The surface this binder covered was a stretch of helix and the loops beside it, a mixture of acidic, polar and hydrophobic side chains. It belonged to an aminotransferase class I/classII large domain-containing protein from leotiomyceta, and the binder was a nanobody of 126 residues.

Here is the target: MLVLNSPHNPVGKVFSTDELSAIGKLCVKHNTIIIADDVYGSLTYVPAKRMATLSPEIWNLTLTVGSAGKTSYATGWRIGFLIGPGHLIKYVAAAHMRICYSSLSPLQEACASGYQLAQEMGFWDKSREEMQGKINRFVQVLEELGLLYTDPQGGYFVLVKFSRLKFPKGYEFLSSVASRPRDFKLSWFLITELGLAAIPPSEFYLPENSHVAENFLRFAICKDDSVLEDAKERLRGLKKYLG

And here is the starting nanobody: QVQLVESGGGLVQAGDSLRLSCAASGRGAGIYPMGWFRQALGKEREFVAVIGRMGLLSYYTDSVKGRFTISRDNAKNTVYLQMNSLKPEDTAVYYCARTRGVSDDPDEQLRLVDYWGQGTQVTVSS

Co-folded model of the target and the binder:
């Protein structure tokens, strides 16, 4: 079984058609089931294809996972969906009945109507444009501070490099943090001293490769403009710690 | 499809100045980190300069630092490379590129490119 995440959390990579085709051919050759995590699929800023659309053979092996709550601003709605061939859907439907007992048919119908209306109103293009604007406002302060960053091809995560950040002499971390890689110390420092929440990315890597990420933090940009402006001002407080 | 169109290349003499422009257009065009790369005849493509989305962060390869300036006008979605005190060694095809971030490592910056322009020739005669 293969789990494919595009746009990638936390890197923001979107796989090209050639990359997806190469993966799909290997999965067909080895009869490997593909779980395509498409939760951020409407927030792509480069040309993107869905794995299941590449060929009938790939479609027959692929379950595509989506979320209505994350893509439609229906924050109280806990509606996920699966798209795939019937022979795979039957196994998921049986497991779903065991785990979740409530039918949300009125919400499912409202969500389906909401997707149709969103397409007709150009909602997805507006949502992408709005998110690009938020990224622009956020990276402005990073550039002012001379902080290196990754720019996502999709989704709403920005990785920021904090190699230049120097902790004050004798700074005490919580004991559970002090034993962790530097990105955990960075995350603790930012929330404690600046009130900024950012996620240490090193646990997304295999243990032998986690050092690649230890100077980075992941920021989520899907916030109200007032929250983003507050975050920008708090980030300026880093200047005195940058060497 | 995103299109990057370079202009402003040409033949000049050593000591002269040129200004290259790169306009981004087409579906999916927006404000992104941008860079300039160059490829001399028979050589590998090399990093020249990179600029962040907002134009407040830039890096240069050592051989052009102090002579070249990267800048941008986001209202026109255009990036510029002002090249002063040109040398024959600056002779190359210059490529505009859109990148997935800003790095101070030339090899890493090359790996971050997701779109290339067609290139414009700059020739500096002695």
């Amino acid at each position: 079984m293969l789990v494919l995440n595009s746009p990638h959390n936390p890197v923001g990579k979107v796989f090209s058609t050639d990359e997806l085709s190469a993966i799909g051919k290997l999965c067909v050759k080895h009869n490997t089931i593909i779980i395509a995590d498409d939760v951020y699929g409407s927030l792509t800023y480069v040309p993107a294809k869905r794995m299941a659309t590449l060929s009938p053979e790939i479609w027959n092996l692929t379950l595509t996972v989506g979320s209505a709550g994350k893509t439609s601003y229906a924050t109280g709605w806990r509606i996920g969906f699966l798209i795939g061939p019937g022979h795979l859907i039957k196994y998921v439907a049986a497991a779903h009945m065991r785990i979740c007992y409530s039918s949300l048919s009125p919400l499912q119908e409202a969500c389906a109507s909401g997707y149709q209306l969103a397409q007709e109103m150009g909602f997805w293009d507006k949502s992408r444009e709005e998110m690009q604007g938020k990224i622009n406002r956020f990276v402005q302060v990073l550039e002012e501070l001379g902080l290196l960053y990754t720019d996502p091809q999709g989704g709403y995560f920005v990785l920021v490099k904090f190699s230049r950040l120097k902790f004050p002499k004798g700074y005490e971390f919580l004991s559970s943090v002090a034993s962790r890689p530097r990105d955990f110390k960075l995350s603790w420092f930012l929330i404690t001293e600046l009130g900024l929440a950012a996620i240490p990315p090193s646990e997304f890597y295999l243990p032998e490769n986690s050092h690649v990420a230890e100077n980075f933090l992941r920021f989520a940009i899907c916030k109200d403009d007032s929250v983003l402006e507050d975050a920008k001002e708090r980030l300026r407080g880093l200047k005195k710690y940058l060497g | 499809q995103v299109q990057l169109v370079e202009s402003g290349g040409g033949l000049v003499q050593a000591g002269d100045s040129l200004r290259l422009s790169c306009a981004a257009s087409g579906r999916g065009a927006g404000i992104y980190p941008m860079g300039w790369f160059r490829q001399a005849l028979g050589k590998e493509r090399e990093f020249v300069a990179v600029i962040g989305r907002m134009g407040l962060l830039s890096y240069y390869t050592d051989s052009v630092k102090g002579r070249f300036t990267i800048s941008r006008d986001n209202a026109k979605n255009t990036v510029y490379l002002q090249m002063n005190s040109l040398k024959p060694e600056d002779t190359a095809v210059y490529y505009c590129a859109r990148t997935r971030g800003v790095s101070d490592d030339p090899d890493e910056q090359l790996r971050l490119v997701d779109y290339w322009g067609q290139g414009t020739q700059v020739t500096v005669s002695s």

Residues are numbered sequentially along each chain, not by an antibody scheme. Every structure and every effect on binding was computed rather than measured.

On the target, the helix presented Gln132 through Glu144, and a loop ran on from Gly146 to Gln153, with Tyr45, Val46 and Pro47 nearby. The binder's CDR2 lay against the helix and the start of that loop, while CDR1 and CDR3 met the loop around Tyr149 and Asp151. A script chose the swaps, and each variant was built on the best design so far, which I'll call the reference.

With R27L+L57F in place, predicted binding was far weaker than for the starting design. The binder's Arg27, in CDR1, had only grazed the target's Asp125, while Leu57, in CDR2, had rested against the target's Glu143 and Gly146. The variant could not be placed reliably on the target, so there were no new contacts to read, and neither swap could be singled out.

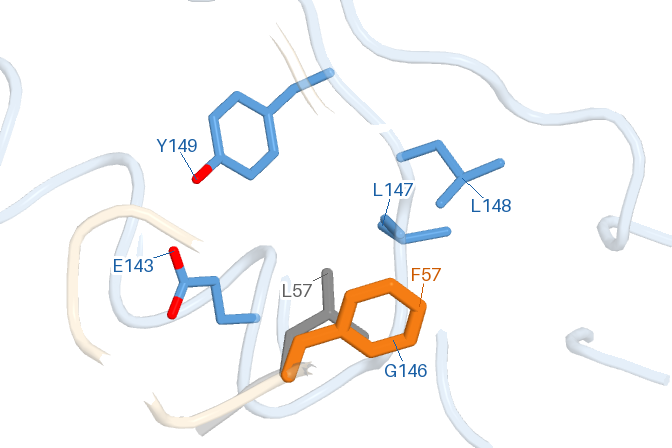
The L57F swap beside target residues Glu143 and Gly146 to Tyr149, with the old side chain in gray, the new one in orange and the target's residues in blue. Only one of the repeated predictions is pictured each time, with dashes for its possible hydrogen bonds; some don't hold up in repeat predictions, and the text doesn't count them.

When the binder underwent G55R+Y115D, its complex was predicted to form less readily. In CDR2, Arg55 kept the backbone hydrogen bond that glycine had made to the target's Glu143. In CDR3, Asp115 gave up the tyrosine's faint touch on the target's Val46 and Pro47. Elsewhere, the binder's Arg53 let go of the target's Gln132 and Ile135, which may have outweighed a new salt bridge from binder Glu108 to target Lys161.

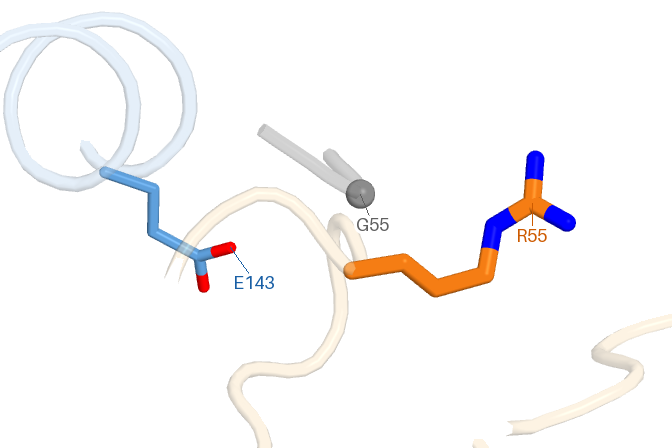
The G55R swap beside the target's Glu143.

The binder was next modified through L56F, and its predicted affinity fell. Like the leucine, this CDR2 phenylalanine lay against the target's Glu143 and Glu144 and bonded to Glu143 through its backbone, and it also reached Gln140. An aromatic ring may be a poor match for such an acidic, polar patch, but the contacts themselves didn't explain the drop.

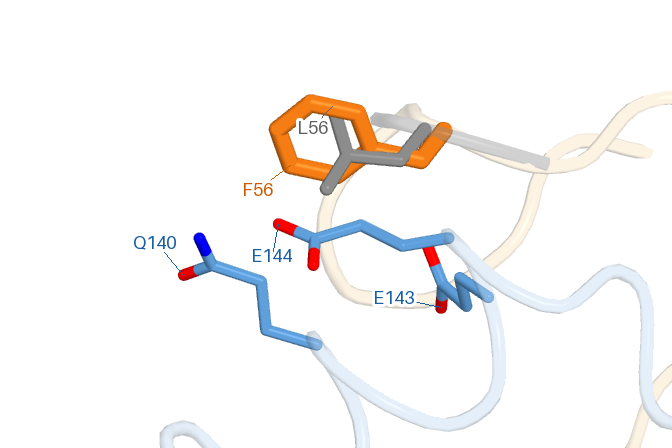
The L56F swap with target residues Gln140, Glu143 and Glu144.

The R53H+L57K variant came out as strongly affinity-reducing in the prediction. The binder's Arg53, in CDR2, had spanned the site, hydrogen bonding to the target's Gln132 and Asn136, lying along Ile135 and Val139, and forming a salt bridge with Asp151. Histidine is shorter and mostly uncharged, and lysine put a charge where Leu57 had been. No trustworthy arrangement of the complex emerged, and either swap could have been responsible.

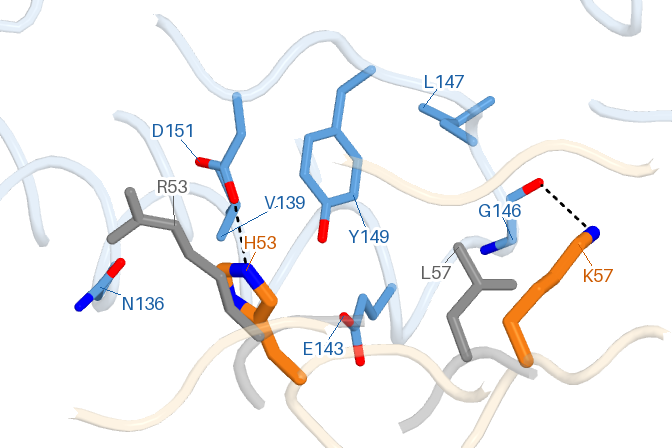
The R53H+L57K swaps amid target residues including Asn136, Val139, Glu143, Gly146 and Asp151.

Set against the reference, Y32R+R111E outperformed it in predicted binding. The binder's Tyr32, in CDR1, had leaned on the target's Gln132 and hydrogen bonded to it. Arginine instead formed a salt bridge with the target's Asp151 and hydrogen bonds to the backbone of Tyr45 and Pro152. Position 111, in CDR3, had no lasting contact before or after. That made Arg32 the likelier contributor, though the swaps were never separated. Both were carried into the new reference.

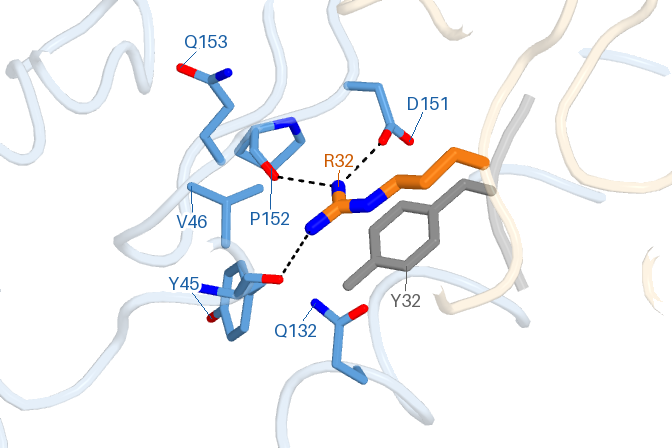
The Y32R swap with target residues Tyr45, Gln132, Asp151 and Pro152.

Predicted affinity for the G55D+Y115F variant went down sharply. The binder's Asp55 lost the backbone bond to the target's Glu143 and scarcely met that residue, while Phe115 lost a marginal contact with the target's Pro47. The binder's Arg53 also dropped its bond to Gln132. Repulsion between aspartate and glutamate was a plausible cause, but positions 55 and 115 had again changed together.

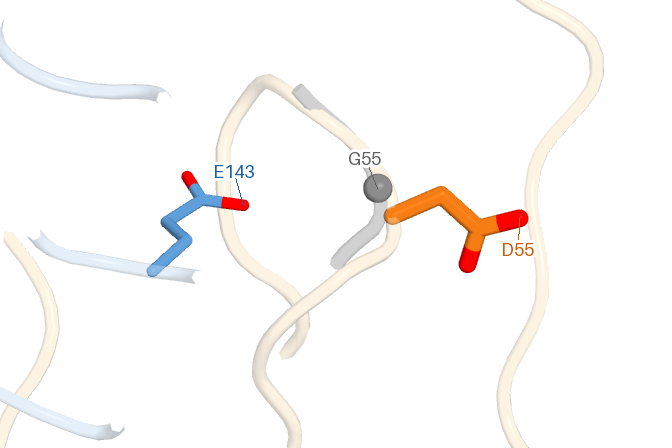
The G55D swap next to the target's Glu143.

With R53H alone, modelled binding was far weaker than for the reference. The binder's His53 kept the backbone bonds to the target's Glu143 and Tyr149 and still touched Asn136 and Val139. It lost the hydrogen bonds to Gln132 and Asn136 and the salt bridge with Asp151. The binder's Arg32 picked up Gln132, but that apparently could not replace the reach and charge of Arg53.

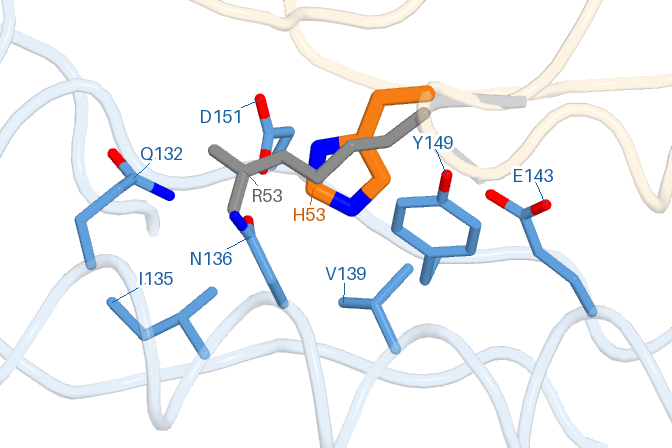
The R53H swap with target residues Gln132, Asn136, Val139 and Asp151.

After L57Q, the complex was expected to form less readily. The binder's Gln57 still sat against the target's Glu143 and Gly146, and added a hydrogen bond to the backbone of Leu147. But the binder's Pro33 came away from the target's Tyr149, and its Asp104 from Leu148. A polar amide pays a price for shedding water, and the new bond may not have covered it.

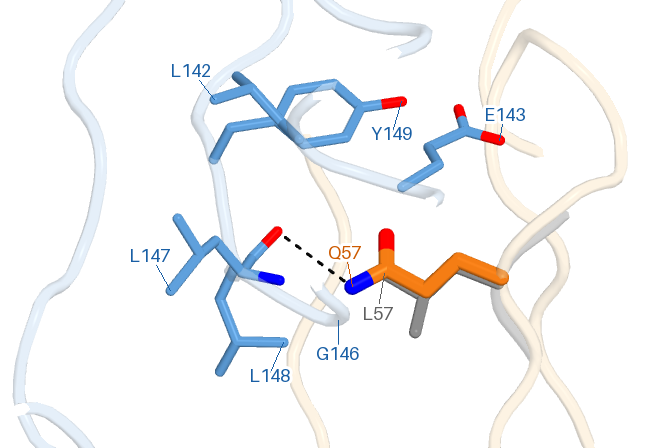
The L57Q swap with target residues Glu143, Gly146 and Leu147.

Through P33I, the binder's predicted affinity rose. This CDR1 proline had rested on the target's Tyr149 and Asp151. Isoleucine kept those contacts and added a backbone hydrogen bond to Asp151. Proline has no amide hydrogen to donate, so freeing that backbone group was a likely reason for the gain. The binder's Arg32 also traded the backbone of Tyr45 for that of Asp151, and its Val102 shifted its packing from Tyr149 to Leu148. This became the reference.

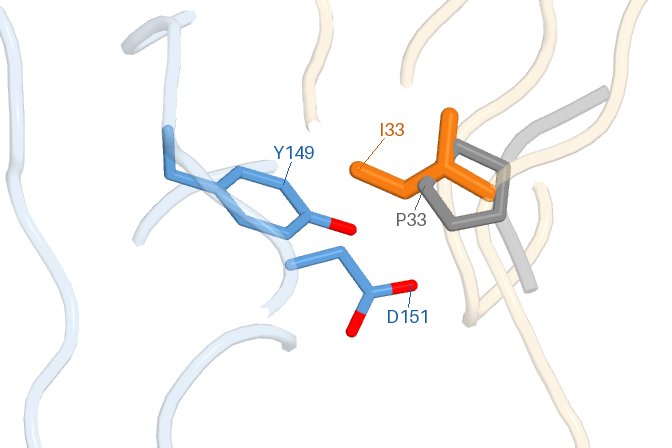
The P33I swap against target residues Tyr149 and Asp151.

The V102I variant was classed as about affinity-neutral in the prediction. In CDR3, valine had touched the target's Leu148 and paired backbone to backbone with Tyr149. Isoleucine did the same and also leaned on Tyr149. Its extra carbon seemed tolerated without adding much, and the reference kept valine.

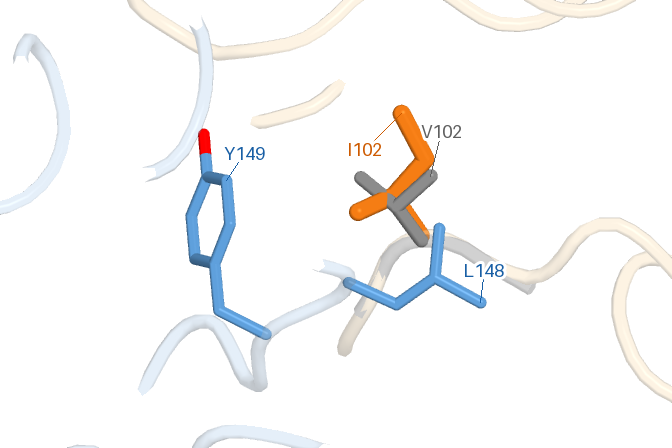
The V102I swap against target residues Leu148 and Tyr149.

I33F badly underperformed the reference in computed binding. The binder's Phe33 kept isoleucine's contacts with the target's Tyr149 and Asp151, backbone bond included. The losses lay in CDR3, where Val102 no longer paired with the target's Tyr149 and Asp104 left Leu148. I would infer that the ring was too bulky and nudged the neighboring loop away.

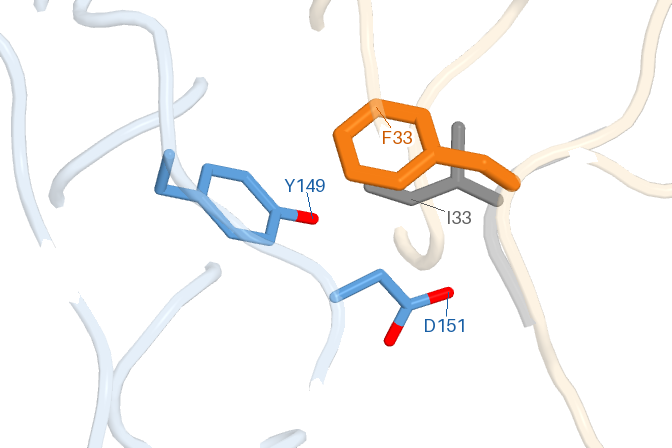
The I33F swap against target residues Tyr149 and Asp151.

For R32N+L57I, predicted affinity went down. The binder's Asn32, short and neutral, only brushed the target's Asp151, giving up arginine's salt bridge and its bonds to the backbone of Asp151 and Pro152. Ile57 still touched the target's Glu143 and Gly146, but lacked the backbone bond to Glu143 that Leu57 made in this reference. Either loss could have mattered.

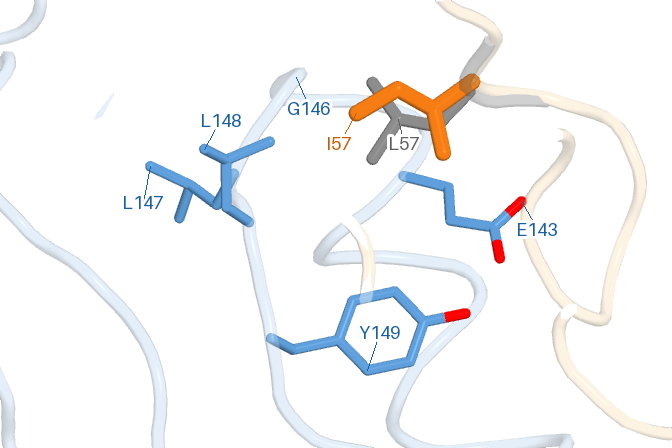
The L57I swap with target residues Glu143 and Gly146 to Tyr149.

With R53G in place, predicted binding was weaker than for the reference. The binder's Gly53 retained only the backbone bonds to the target's Glu143 and Tyr149. Its Arg32 turned toward the target's Asn136 and away from the backbone of Asp151 and Pro152, and Ile33 lost its bond to Asp151. So the side chain at 53 appeared to help hold CDR1 in position too.

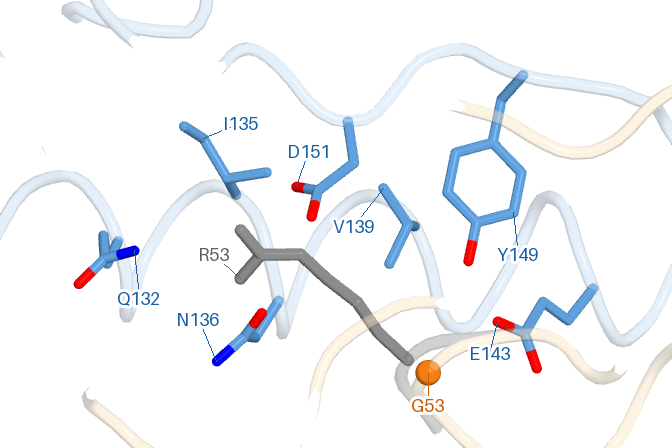
The R53G swap with target residues Gln132, Asn136, Glu143, Tyr149 and Asp151.

When the binder underwent R53S, the complex was likewise predicted to form less readily. Serine behaved like glycine, keeping the backbone bonds while CDR1 shifted in the same way, and its hydroxyl replaced none of arginine's contacts. Both small residues cost less than histidine had, though against a different reference, and the contacts didn't settle why.

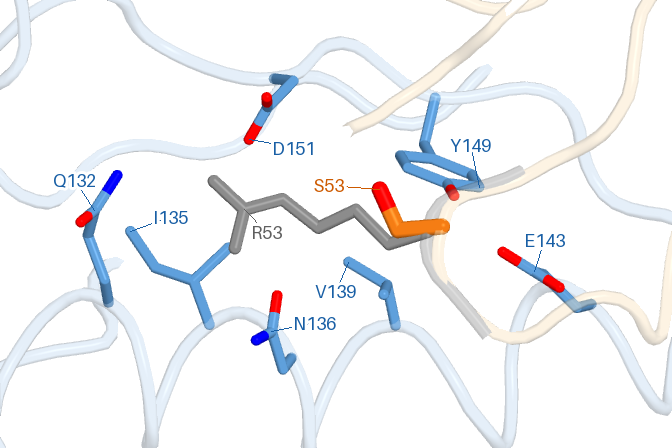
The R53S swap with target residues Gln132, Asn136, Glu143, Tyr149 and Asp151.

Through G28N, predicted affinity held roughly steady. This CDR1 glycine had just skimmed the target's Tyr45, and asparagine settled against it. Extra contact at the rim seemed to be worth little, and the swap was not carried forward.

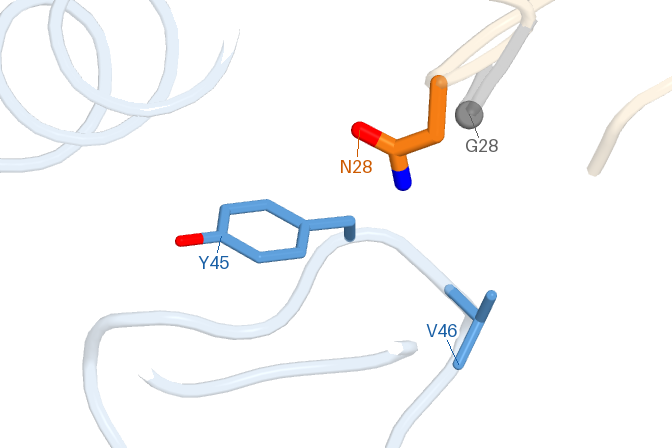
The G28N swap with target residues Tyr45 and Val46.

The best design overall was therefore Y32R+P33I+R111E. It had a confidently modelled interface and was predicted to bind far better than the starting nanobody.

Here is its sequence: QVQLVESGGGLVQAGDSLRLSCAASGRGAGIRIMGWFRQALGKEREFVAVIGRMGLLSYYTDSVKGRFTISRDNAKNTVYLQMNSLKPEDTAVYYCARTRGVSDDPDEQLELVDYWGQGTQVTVSS

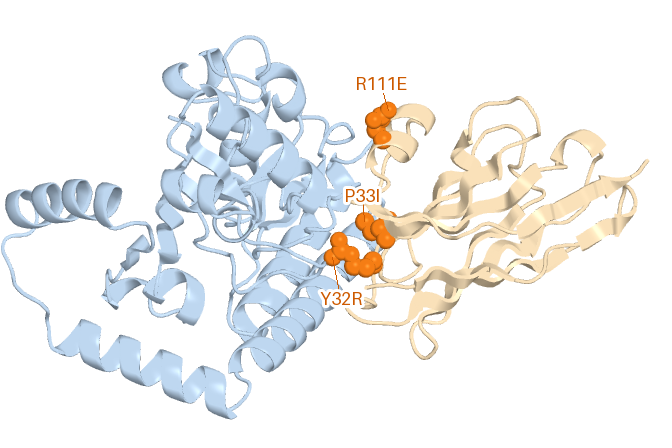
The whole final complex, with the target in pale blue, the binder in pale orange and the side chains that differ from the start as orange spheres.

So what did this target want from a binder? The predictions favored long, positive side chains around the target's Asp151: arginine at binder position 53, reaching across to the helix, and probably arginine at 32. At 33, they favored a medium-sized aliphatic residue with a free backbone amide. In CDR2, the backbone of Met54 through Leu57 gathered around the target's Glu143, and no variant improved on glycine at 55 or leucine at 56 and 57. In CDR3, Arg100 and Val102 paired with the backbone of the target's Asp151 and Tyr149, with valine or isoleucine serving about equally at 102.

The predictions argued against shortening Arg53, against phenylalanine at 33 or 56, against glutamine at 57 and, less certainly, against a charge at 55. Simply touching more of the target was not enough. The favored design combined well-placed positive charge with side chains that left its backbone hydrogen bonds intact.